Redesigning an antibody Fv against a CsbD-like protein

The target was a CsbD-like domain-containing protein from Chloroflexota: MNKDIFEGKWKQMRGEAKSWWGKLTDDDLDRAAGKFDVLAGLLQEKYGYTRERAADEIDKHVTEYETKLKT

The starting Fv, numbered sequentially along each chain, was: VH: EVQLQQSGAELVRAGSSVKMSCKASGYTITEYGMNWVKQRPGQGLEWIGYIWPSYGIIKYNEKFKGKTTLTVDKSSSTAYMQLRSLTSEDSAVYFCARGEDPYYPRGMGYWGQGTTLTVSS VL: DISMTQGTSSLSARLGDRVTISCRASQDINDNLNWYQQKPDGTVSLLIYYTNKLGSGVPSRFSGSGSGTDYSLTISTLEQEDIATYFCQQRLSYPWTFGGGTKLEIK

Predicted starting complex, target first:
């Protein structure tokens, strides 16, 4: 997944991200602020994911979100 | 060693403003979130807000928005909280408290000693 | 706002007793529950974060448990230095909110 695309769409996705990852707190989302690496690290901490799995989870949700927007 | 040294007790008149300080040592003040917490006599704790300069974040509890301004002076390693339009309801002990970790949010791991504010009529 | 309720405001126990303090959230906070200790001199410190993880330098006699809306702090063997008021805090959603506190005294 392209990190610049993720950062550019963060405002649209922030509310969804809280729904996607219920363990993330409001300050987690504010600190992430569209930074892919920060979000991946939070998922590793809160969900116990490997870095690769955290990246895959982010890509999966972003892809599904973008598919919905094209309707 | 992380230390937060707060300014001394304040006695101020209702209607005025006060600015209290929290001097940080043992770490770089801009890298962590600095929280402020209110405790009225015989009552519990209320979160006022926090400021986290490295992320460009200032967040207020809506209850204190308009009452409070949070700032940080990097050169003096000091956080400030200003309270305006003081009333007797603002009489309390105010704590600054730093988050425990710069990467993984946890809790307020380091607390200042508190500043007692007394608002007189 | 998520409100936090500590049903017991004051508790007395003997040295060596096992003590449990309860905290309830008004909605699921997904384990985002901290415990703080305030000593009689006013000093505040973090005991437990994320339900059951010990803060730095916290003795192992302290433990936390719970999930969803119901959480507990346990002191396995009460010591004199544990005289304090204990506050729970949720930090899932702004504004972060505290319980009303439980004052622990030794008989």
């Amino acid at each position: 997944m392209n990190k610049d695309i993720f950062e550019g769409k963060w405002k649209q996705m922030r509310g969804e991200a809280k729904s996607w990852w219920g363990k993330l707190t409001d300050d987690d989302l504010d600190r992430a602020a569209g930074k892919f690496d920060v979000l991946a690290g939070l998922l590793q901490e809160k969900y116990g994911y490997t870095r690769e799995r955290a990246a895959d989870e982010i890509d999966k949700h972003v892809t599904e979100y973008e598919t919905k927007l094209k309707t | 060693e992380v230390q937060l040294q707060q300014s001394g007790a304040e006695l101020v008149r209702a209607g005025s403003s006060v600015k209290m300080s929290c001097k940080a040592s043992g770490y770089t003040i801009t890298e962590y979130g600095m929280n402020w917490v209110k405790q009225r006599p015989g009552q519990g704790l209320e979160w006022i807000g926090y400021i986290w300069p490295s992320y460009g974040i200032i967040k207020y509890n809506e209850k204190f928005k308009g009452k409070t301004t949070l700032t940080v002076d990097k050169s003096s390693s000091t956080a400030y909280m200003q309270l305006r339009s003081l009333t007797s309801e603002d009489s309390a002990v105010y704590f600054c408290a730093r988050g425990e970790d710069p990467y993984y949010p946890r809790g307020m791991g380091y607390w200042g000693q508190g500043t007692t504010l007394t608002v007189s009529s | 706002d998520i409100s936090m309720t500590q049903g017991t405001s004051s508790l007395s126990a003997r040295l060596g007793d096992r003590v449990t303090i309860s905290c309830r959230a008004s909605q699921d906070i997904n384990d985002n529950l901290n415990w703080y200790q305030q000593k009689p001199d006013g000093t505040v410190s973090l005991l437990i974060y994320y339900t059951n993880k010990l803060g730095s330098g916290v003795p192992s006699r302290f433990s936390g448990s719970g999930s969803g809306t119901d959480y507990s702090l346990t002191i396995s063997t009460l010591e004199q230095e544990d005289i304090a008021t204990y506050f729970c805090q949720q930090r899932l959603s702004y504004p972060w909110t505290f319980g009303g506190g439980t004052k622990l005294e030794i008989k």

All structures and binding effects here are model predictions, and experiments might show something different.

The first mutant combined VH Tyr55→Glu and VH Tyr103→Glu. Tyr55 had rested against target Arg31, and the Tyr103 backbone had hydrogen-bonded to the same arginine. It scored about level with the starting design, which remained the incumbent. Glu55 traded that packing for a salt bridge to target Lys35, while Glu103 kept the hydrogen bond, which needs no particular side chain.

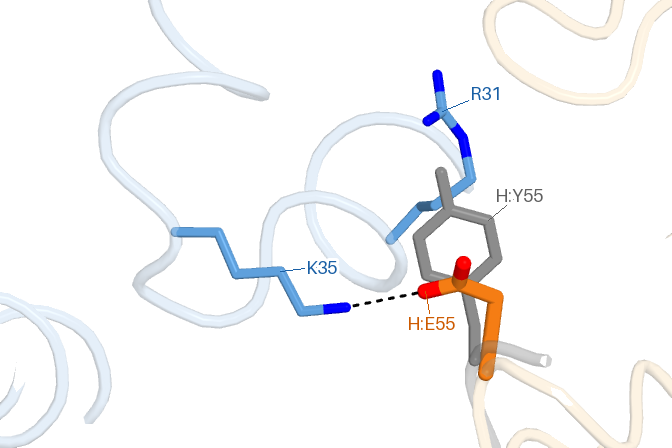
VH Tyr55→Glu beside target Arg31 and Lys35, with the old side chain gray, the new one orange and target residues blue. Here and below, any dashes link polar atoms that lie close in one sampled model; the text follows the consensus of the predictions, so the two can differ.

Next came VH Pro102→His and VH Pro105→Ile, both in CDR-H3. Pro102 had no persistent target contact, and Pro105 lay against target Arg31. The pair scored below the incumbent. His102 found no partner, and Ile105 sat against target Asp27 instead. A hydrocarbon is a poor neighbor for a carboxylate, and removing the prolines may also have loosened the loop.

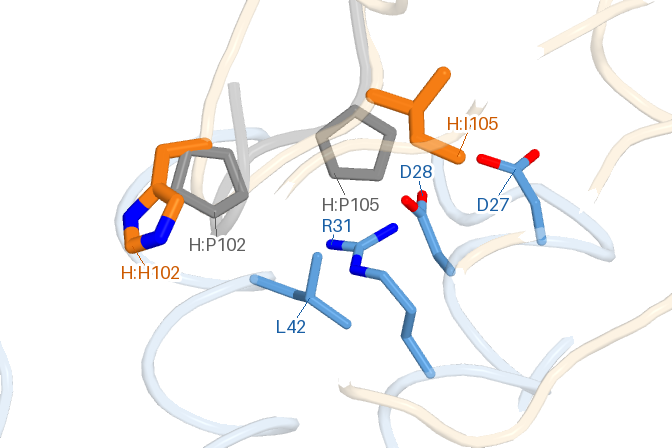
VH Pro105→Ile and Pro102→His with target Asp27 and Arg31.

VH Tyr50→Arg and VL Ser93→Arg replaced a ring that grazed target Asp27 and Asp30 and a serine hydrogen-bonded to target Lys18. This mutant was predicted to destabilize the complex. It could not be placed reliably on the target, so any explanation is tentative, but Arg93 would have brought bulk and positive charge toward a lysine.

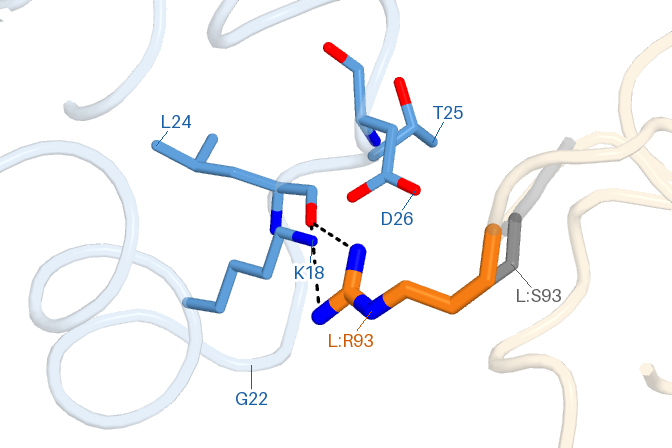
VL Ser93→Arg near target Lys18 and Asp26.

VH Gly33→Glu was paired with VL Asn30→Phe. The glycine had made no lasting contact, while the asparagine touched target Gly22 and hydrogen-bonded to its backbone. The mutant scored above the incumbent and replaced it. Phe30 covered target Gly22 and Lys23, plausibly because a glycine leaves room for a flat ring against the loop. Glu33 looked less comfortable, close to the like charge of target Asp27. Elsewhere, VH Tyr50 settled against Asp27 and the VL Leu92 backbone bonded to target Lys18, while VH Ile57 and Pro105 left target Arg31. Neither change can be credited alone.

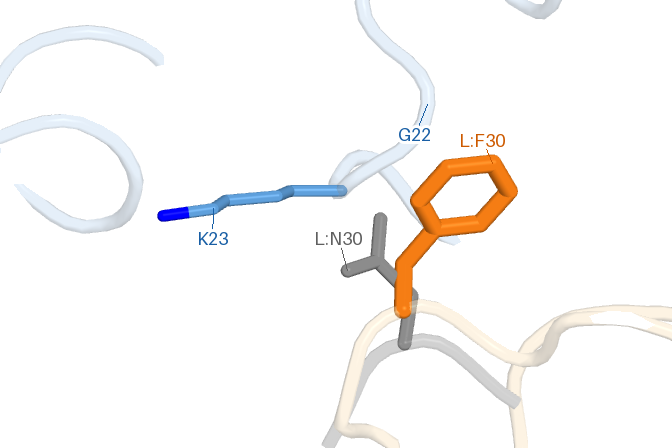
VL Asn30→Phe with target Gly22 and Lys23.

On that background came VH Tyr103→Glu, VH Pro105→Ser, VL Arg91→Asn and VL Leu92→Lys. Tyr103 had its backbone bond to target Arg31, Pro105 only brushed target Asp27, and Arg91 formed a salt bridge with that aspartate. Leu92 lay against target Thr25, its backbone bonded to target Lys18 and Asp26. Together the changes were predicted to stabilize the complex, and all were carried forward. Asn91 gave up the salt bridge, but Ser105 now hydrogen-bonded to Asp27, and Glu103 kept the bond to Arg31. Lys92 retained the Asp26 bond, ran alongside Lys18 and reached the backbone of target Gly22 and Leu24, while VL Asn32 engaged target Lys23 and Thr25. An amino group suits a loop's exposed carbonyls, so these new polar contacts probably offset the lost ion pair.

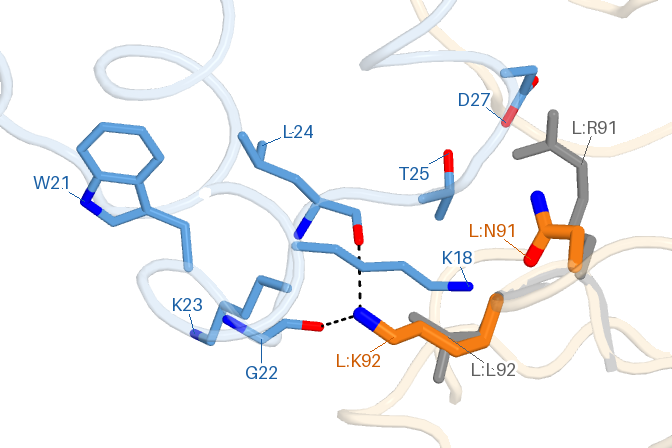
VL Leu92→Lys and Arg91→Asn with target Lys18, Gly22, Leu24 and Asp27.

The following mutant carried VH Tyr104→Phe and VL Tyr94→Leu. Tyr104 had leaned on target Leu42 and Glu45, and Tyr94 spanned target Asp26, Asp27 and Asp30, hydrogen-bonding to Asp30 and, through its backbone, to Asp26. It scored below the incumbent. Phe104 preserved its contacts, but Leu94 held only Asp26, making the lost ring and hydroxyl at VL 94 the likelier cause. A new salt bridge from VH Lys59 to Asp30 did not compensate.

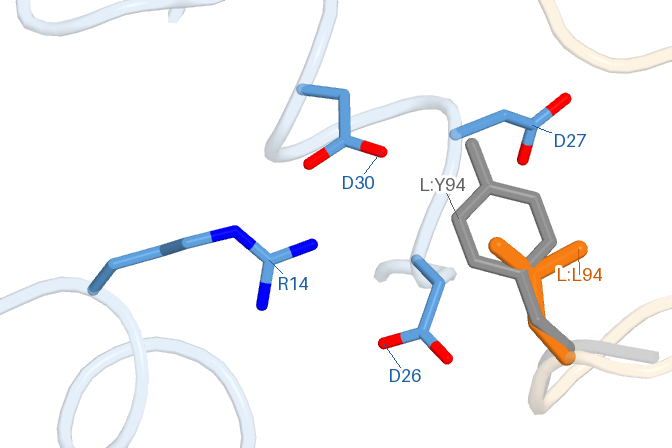
VL Tyr94→Leu with target Asp26, Asp27 and Asp30.

VH Tyr50→Val, VH Tyr104→Met, VL Phe30→Met and VL Ser93→Tyr were then tested together. The old residues had touched, respectively, target Asp27, Leu42 and Glu45, Gly22 and Lys23, and Lys18. The mutant fell far below the incumbent, with no dependable binding geometry. Stripping out several rings while enlarging a small hydrogen-bonding residue probably spoiled the fit, though the causes cannot be separated.

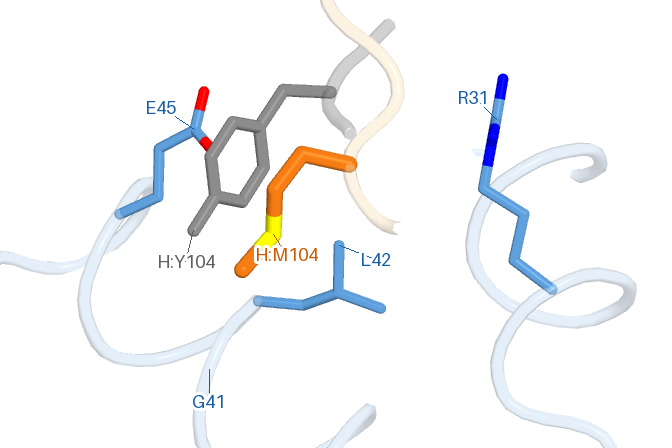
VH Tyr104→Met near target Leu42 and Glu45.

VH Tyr55→Ile and VL Lys92→Tyr altered the ring against target Arg31 and the lysine bonded to the backbone of target Gly22 and Leu24. A large destabilization of the complex was predicted. Ile55 scarcely reached the target, and VH Ile57 lost Arg31 too. Tyr92 lay broadly across the target loop and still bonded to Gly22, but no longer to Leu24. Its wider coverage apparently could not make up for the weaker hold on Arg31 and the missing amino group.

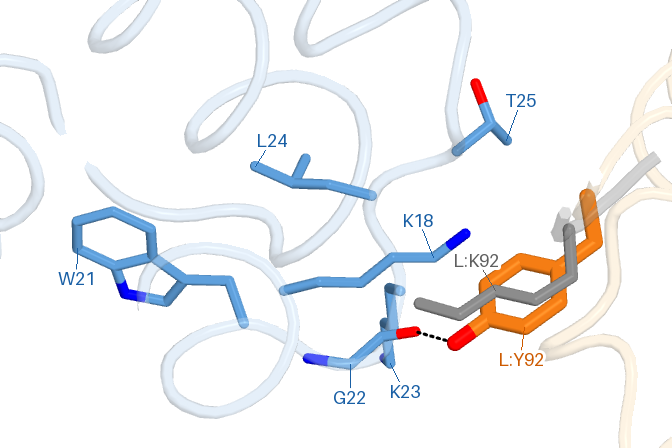
VL Lys92→Tyr with target Lys18, Gly22, Leu24 and Thr25.

VL Lys92→Tyr then appeared with VL Asn32→Asp, VH Tyr55→Val and VH Tyr104→Phe. Asn32 had touched target Thr25 and hydrogen-bonded to target Lys46 and the Lys23 backbone; Lys92 held the same loop, and the tyrosines met target Arg31 and the Leu42–Glu45 patch. This mutant also scored far below the incumbent. Its position on the target was too uncertain to read contacts from, leaving the responsible change unclear.

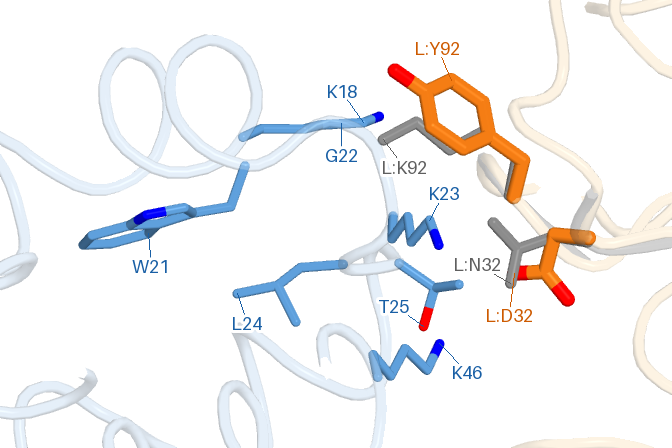
VL Lys92→Tyr and Asn32→Asp, laid onto the earlier design's pose, near target Gly22, Lys23, Leu24 and Lys46.

Another mutant joined VH Tyr55→Val, at the contact with target Arg31, to VH Ser105→Ala, at the hydrogen bond to target Asp27. It was predicted to destabilize the complex strongly. Val55 still touched Arg31, but Ala105 lost Asp27 and instead made a backbone bond to target Asp28. VH Ile57 slipped off Arg31, and VL Tyr94 no longer lay against target Asp30. The missing serine hydroxyl is a plausible cause, although the smaller residue at VH 55 may have contributed.

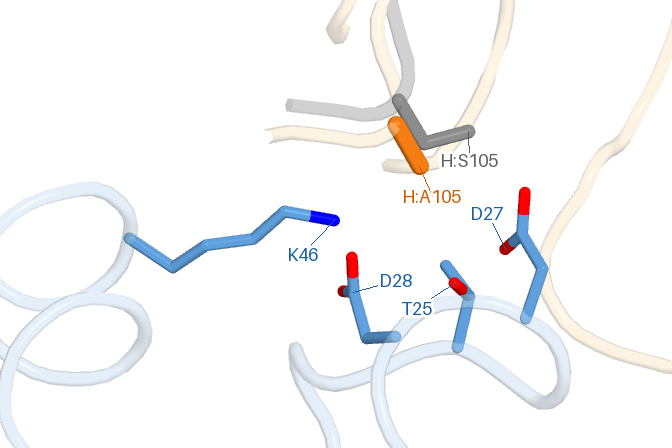
VH Ser105→Ala with target Asp27 and Asp28.

VL Asn32→Asp and VL Lys92→Tyr were next tried by themselves, replacing residues that bonded to the backbone of target Gly22, Lys23 and Leu24. The result was far below the incumbent, again without a trustworthy placement. This pair was therefore enough to do the damage without any VH changes. Aspartate cannot normally donate a hydrogen bond as asparagine does, and tyrosine lacks lysine's amino group, so the loop's carbonyls probably lost partners.

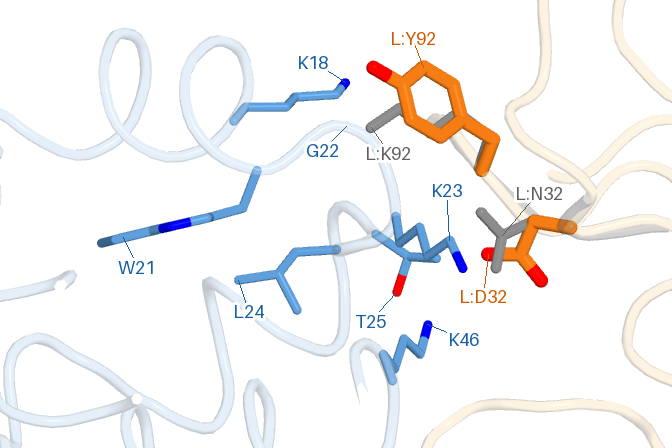
VL Lys92→Tyr and Asn32→Asp, superimposed on the earlier design's pose, with target Gly22, Lys23 and Leu24.

VH Tyr55→Lys and VL Ser93→Asn probed the packing against target Arg31 and the hydrogen bond to target Lys18. The prediction was a sharp destabilization of the complex. Asn93 made only glancing contact. Lys55 bonded to the Arg31 backbone, but VH Ile57 and Glu103 both let go of that residue, and new salt bridges from VH Glu33 and Lys59 did not rescue the mutant. Losing the serine's bond and placing a cation beside an arginine may both have cost it.

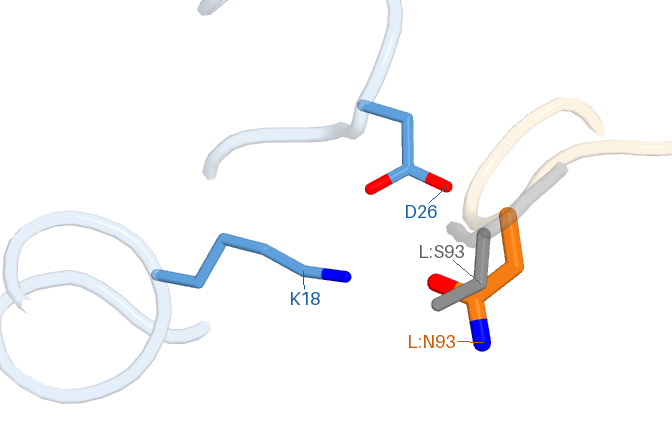
VL Ser93→Asn with target Lys18 and Asp26.

In CDR-L3, VL Lys92→Arg and VL Tyr94→Asn changed the residues gripping the target's Gly22–Asp26 stretch and its acidic Asp26–Asp30 patch. The mutant scored below the incumbent. Arg92 kept the Gly22 bond but lost those to target Leu24 and Asp26, and its charge sat near target Lys18. Asn94 had no stable contact, and VH Ser105 lost target Asp27. Keeping the charge at VL 92 and a polar group at VL 94 seemed insufficient without the right shapes.

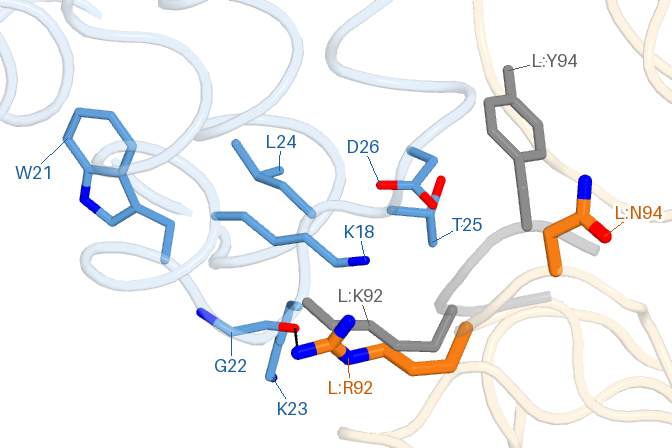
VL Lys92→Arg and Tyr94→Asn with target Lys18, Gly22, Leu24 and Asp26.

VH Ile57→Phe, VH Ser105→Ala, VL Asn91→Leu and VL Tyr94→Gly followed. Ile57 had touched target Asp30 and Arg31, Ser105 bonded to target Asp27, Asn91 skimmed target Thr25 and Asp27, and Tyr94 covered the aspartates. The combination scored far below the incumbent. Phe57 retained only Asp30, Ala105 shifted to Arg31, Leu91 remained marginal and Gly94 lost contact. The acidic patch was deprived of both the serine and tyrosine hydroxyls, which likely explains much of the drop.

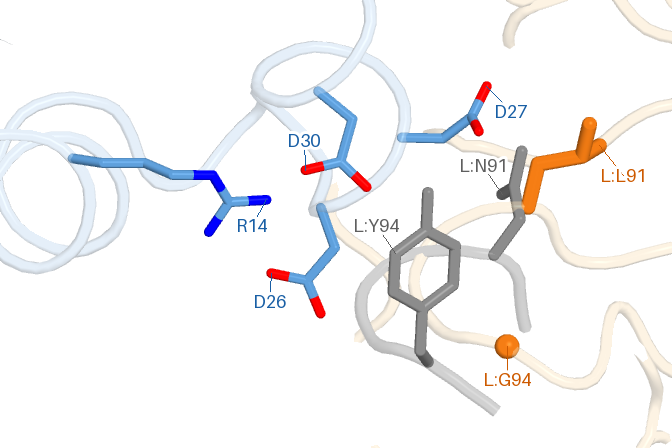
VL Tyr94→Gly and Asn91→Leu with target Asp26, Asp27 and Asp30.

VH Trp52→Tyr and VL Tyr50→Asp replaced rings lying against target Arg31 and Lys46, respectively. This mutant was predicted to stabilize the complex and became the incumbent. Tyr52 kept the Arg31 contact, and Asp50 turned the Lys46 contact into a salt bridge. VH Glu33, though still near target Asp27, now paired with Arg31, and VH Lys59 with target Asp30. Those last bridges had also appeared in lower-scoring mutants, so the gain plausibly came from adding charge complementarity while preserving the existing hydrogen bonds.

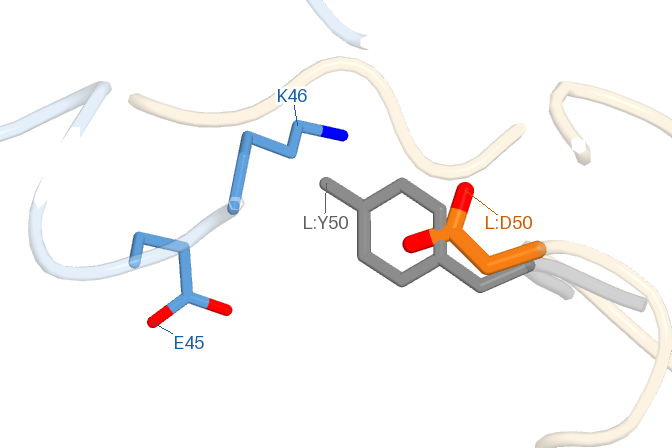
VL Tyr50→Asp with target Glu45 and Lys46.

VH Ser105→Lys and VL Asn32→His were made on this new incumbent. Ser105 by then touched target Thr25, hydrogen-bonded to target Asp27 and used its backbone to bond to target Asp28 and Lys46; Asn32 held target Thr25 and the Lys23 backbone. The mutant scored far below the incumbent. His32 reproduced the asparagine's contacts, whereas Lys105 made none consistently, and the salt bridges from VH Lys59 to target Asp30 and VH Arg106 to target Glu45 disappeared. Despite the nearby aspartates, lysine was probably too long for the serine's niche.

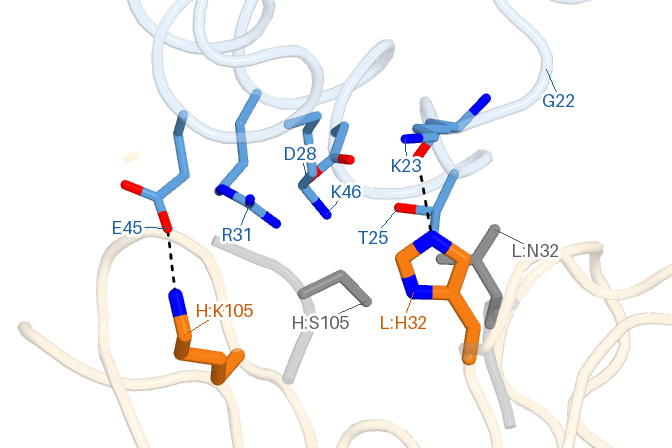
VH Ser105→Lys and VL Asn32→His with target Lys23, Thr25, Asp28 and Lys46.

The best design was thus the one carrying VH Gly33→Glu, Trp52→Tyr, Tyr103→Glu and Pro105→Ser, with VL Asn30→Phe, Tyr50→Asp, Arg91→Asn and Leu92→Lys. It scored far above the start and had a confidently predicted interface.

Its sequence was: VH: EVQLQQSGAELVRAGSSVKMSCKASGYTITEYEMNWVKQRPGQGLEWIGYIYPSYGIIKYNEKFKGKTTLTVDKSSSTAYMQLRSLTSEDSAVYFCARGEDPEYSRGMGYWGQGTTLTVSS VL: DISMTQGTSSLSARLGDRVTISCRASQDIFDNLNWYQQKPDGTVSLLIYDTNKLGSGVPSRFSGSGSGTDYSLTISTLEQEDIATYFCQQNKSYPWTFGGGTKLEIK

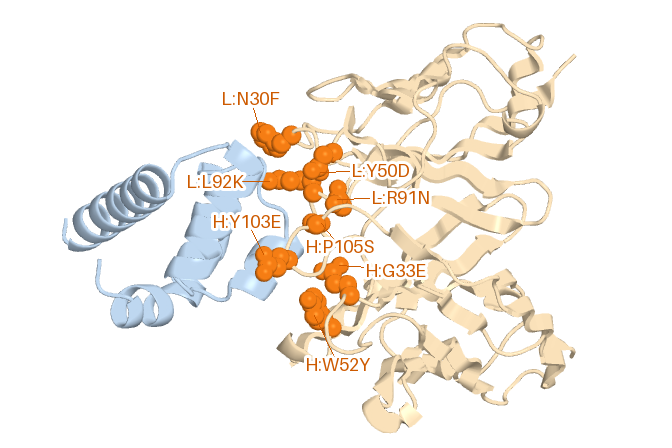
The whole final complex, with the target pale blue, the binder pale orange and side chains that differ from the start as orange spheres.

Since changes always came in groups, the lessons for single positions are inferences. Along target Gly22–Leu24, the predictions favored hydrogen-bond donors to the backbone, VL Lys92 and Asn32, with the VL Phe30 ring alongside and a small VL Ser93 for target Lys18. At target Asp26, Asp27 and Asp30, they favored well-placed hydroxyls, from VH Ser105 and VL Tyr94, supported by VH Tyr50 and VL Trp96. Target Arg31 was best served by the VH Tyr52 and Tyr55 rings, with VH Ile57 and Glu33, although an acid at VH 55 was tolerated in one mutant. VH Tyr104 covered target Leu42, while VL Asp50, VH Arg106 and VH Lys59 supplied opposite charges for target Lys46, Glu45 and Asp30. The predictions argued against shrinking VL Tyr94, enlarging VL Ser93, making VH 105 long or nonpolar, putting aliphatic or basic residues at VH 55, and trading the loop's hydrogen-bond donors for bulk or negative charge.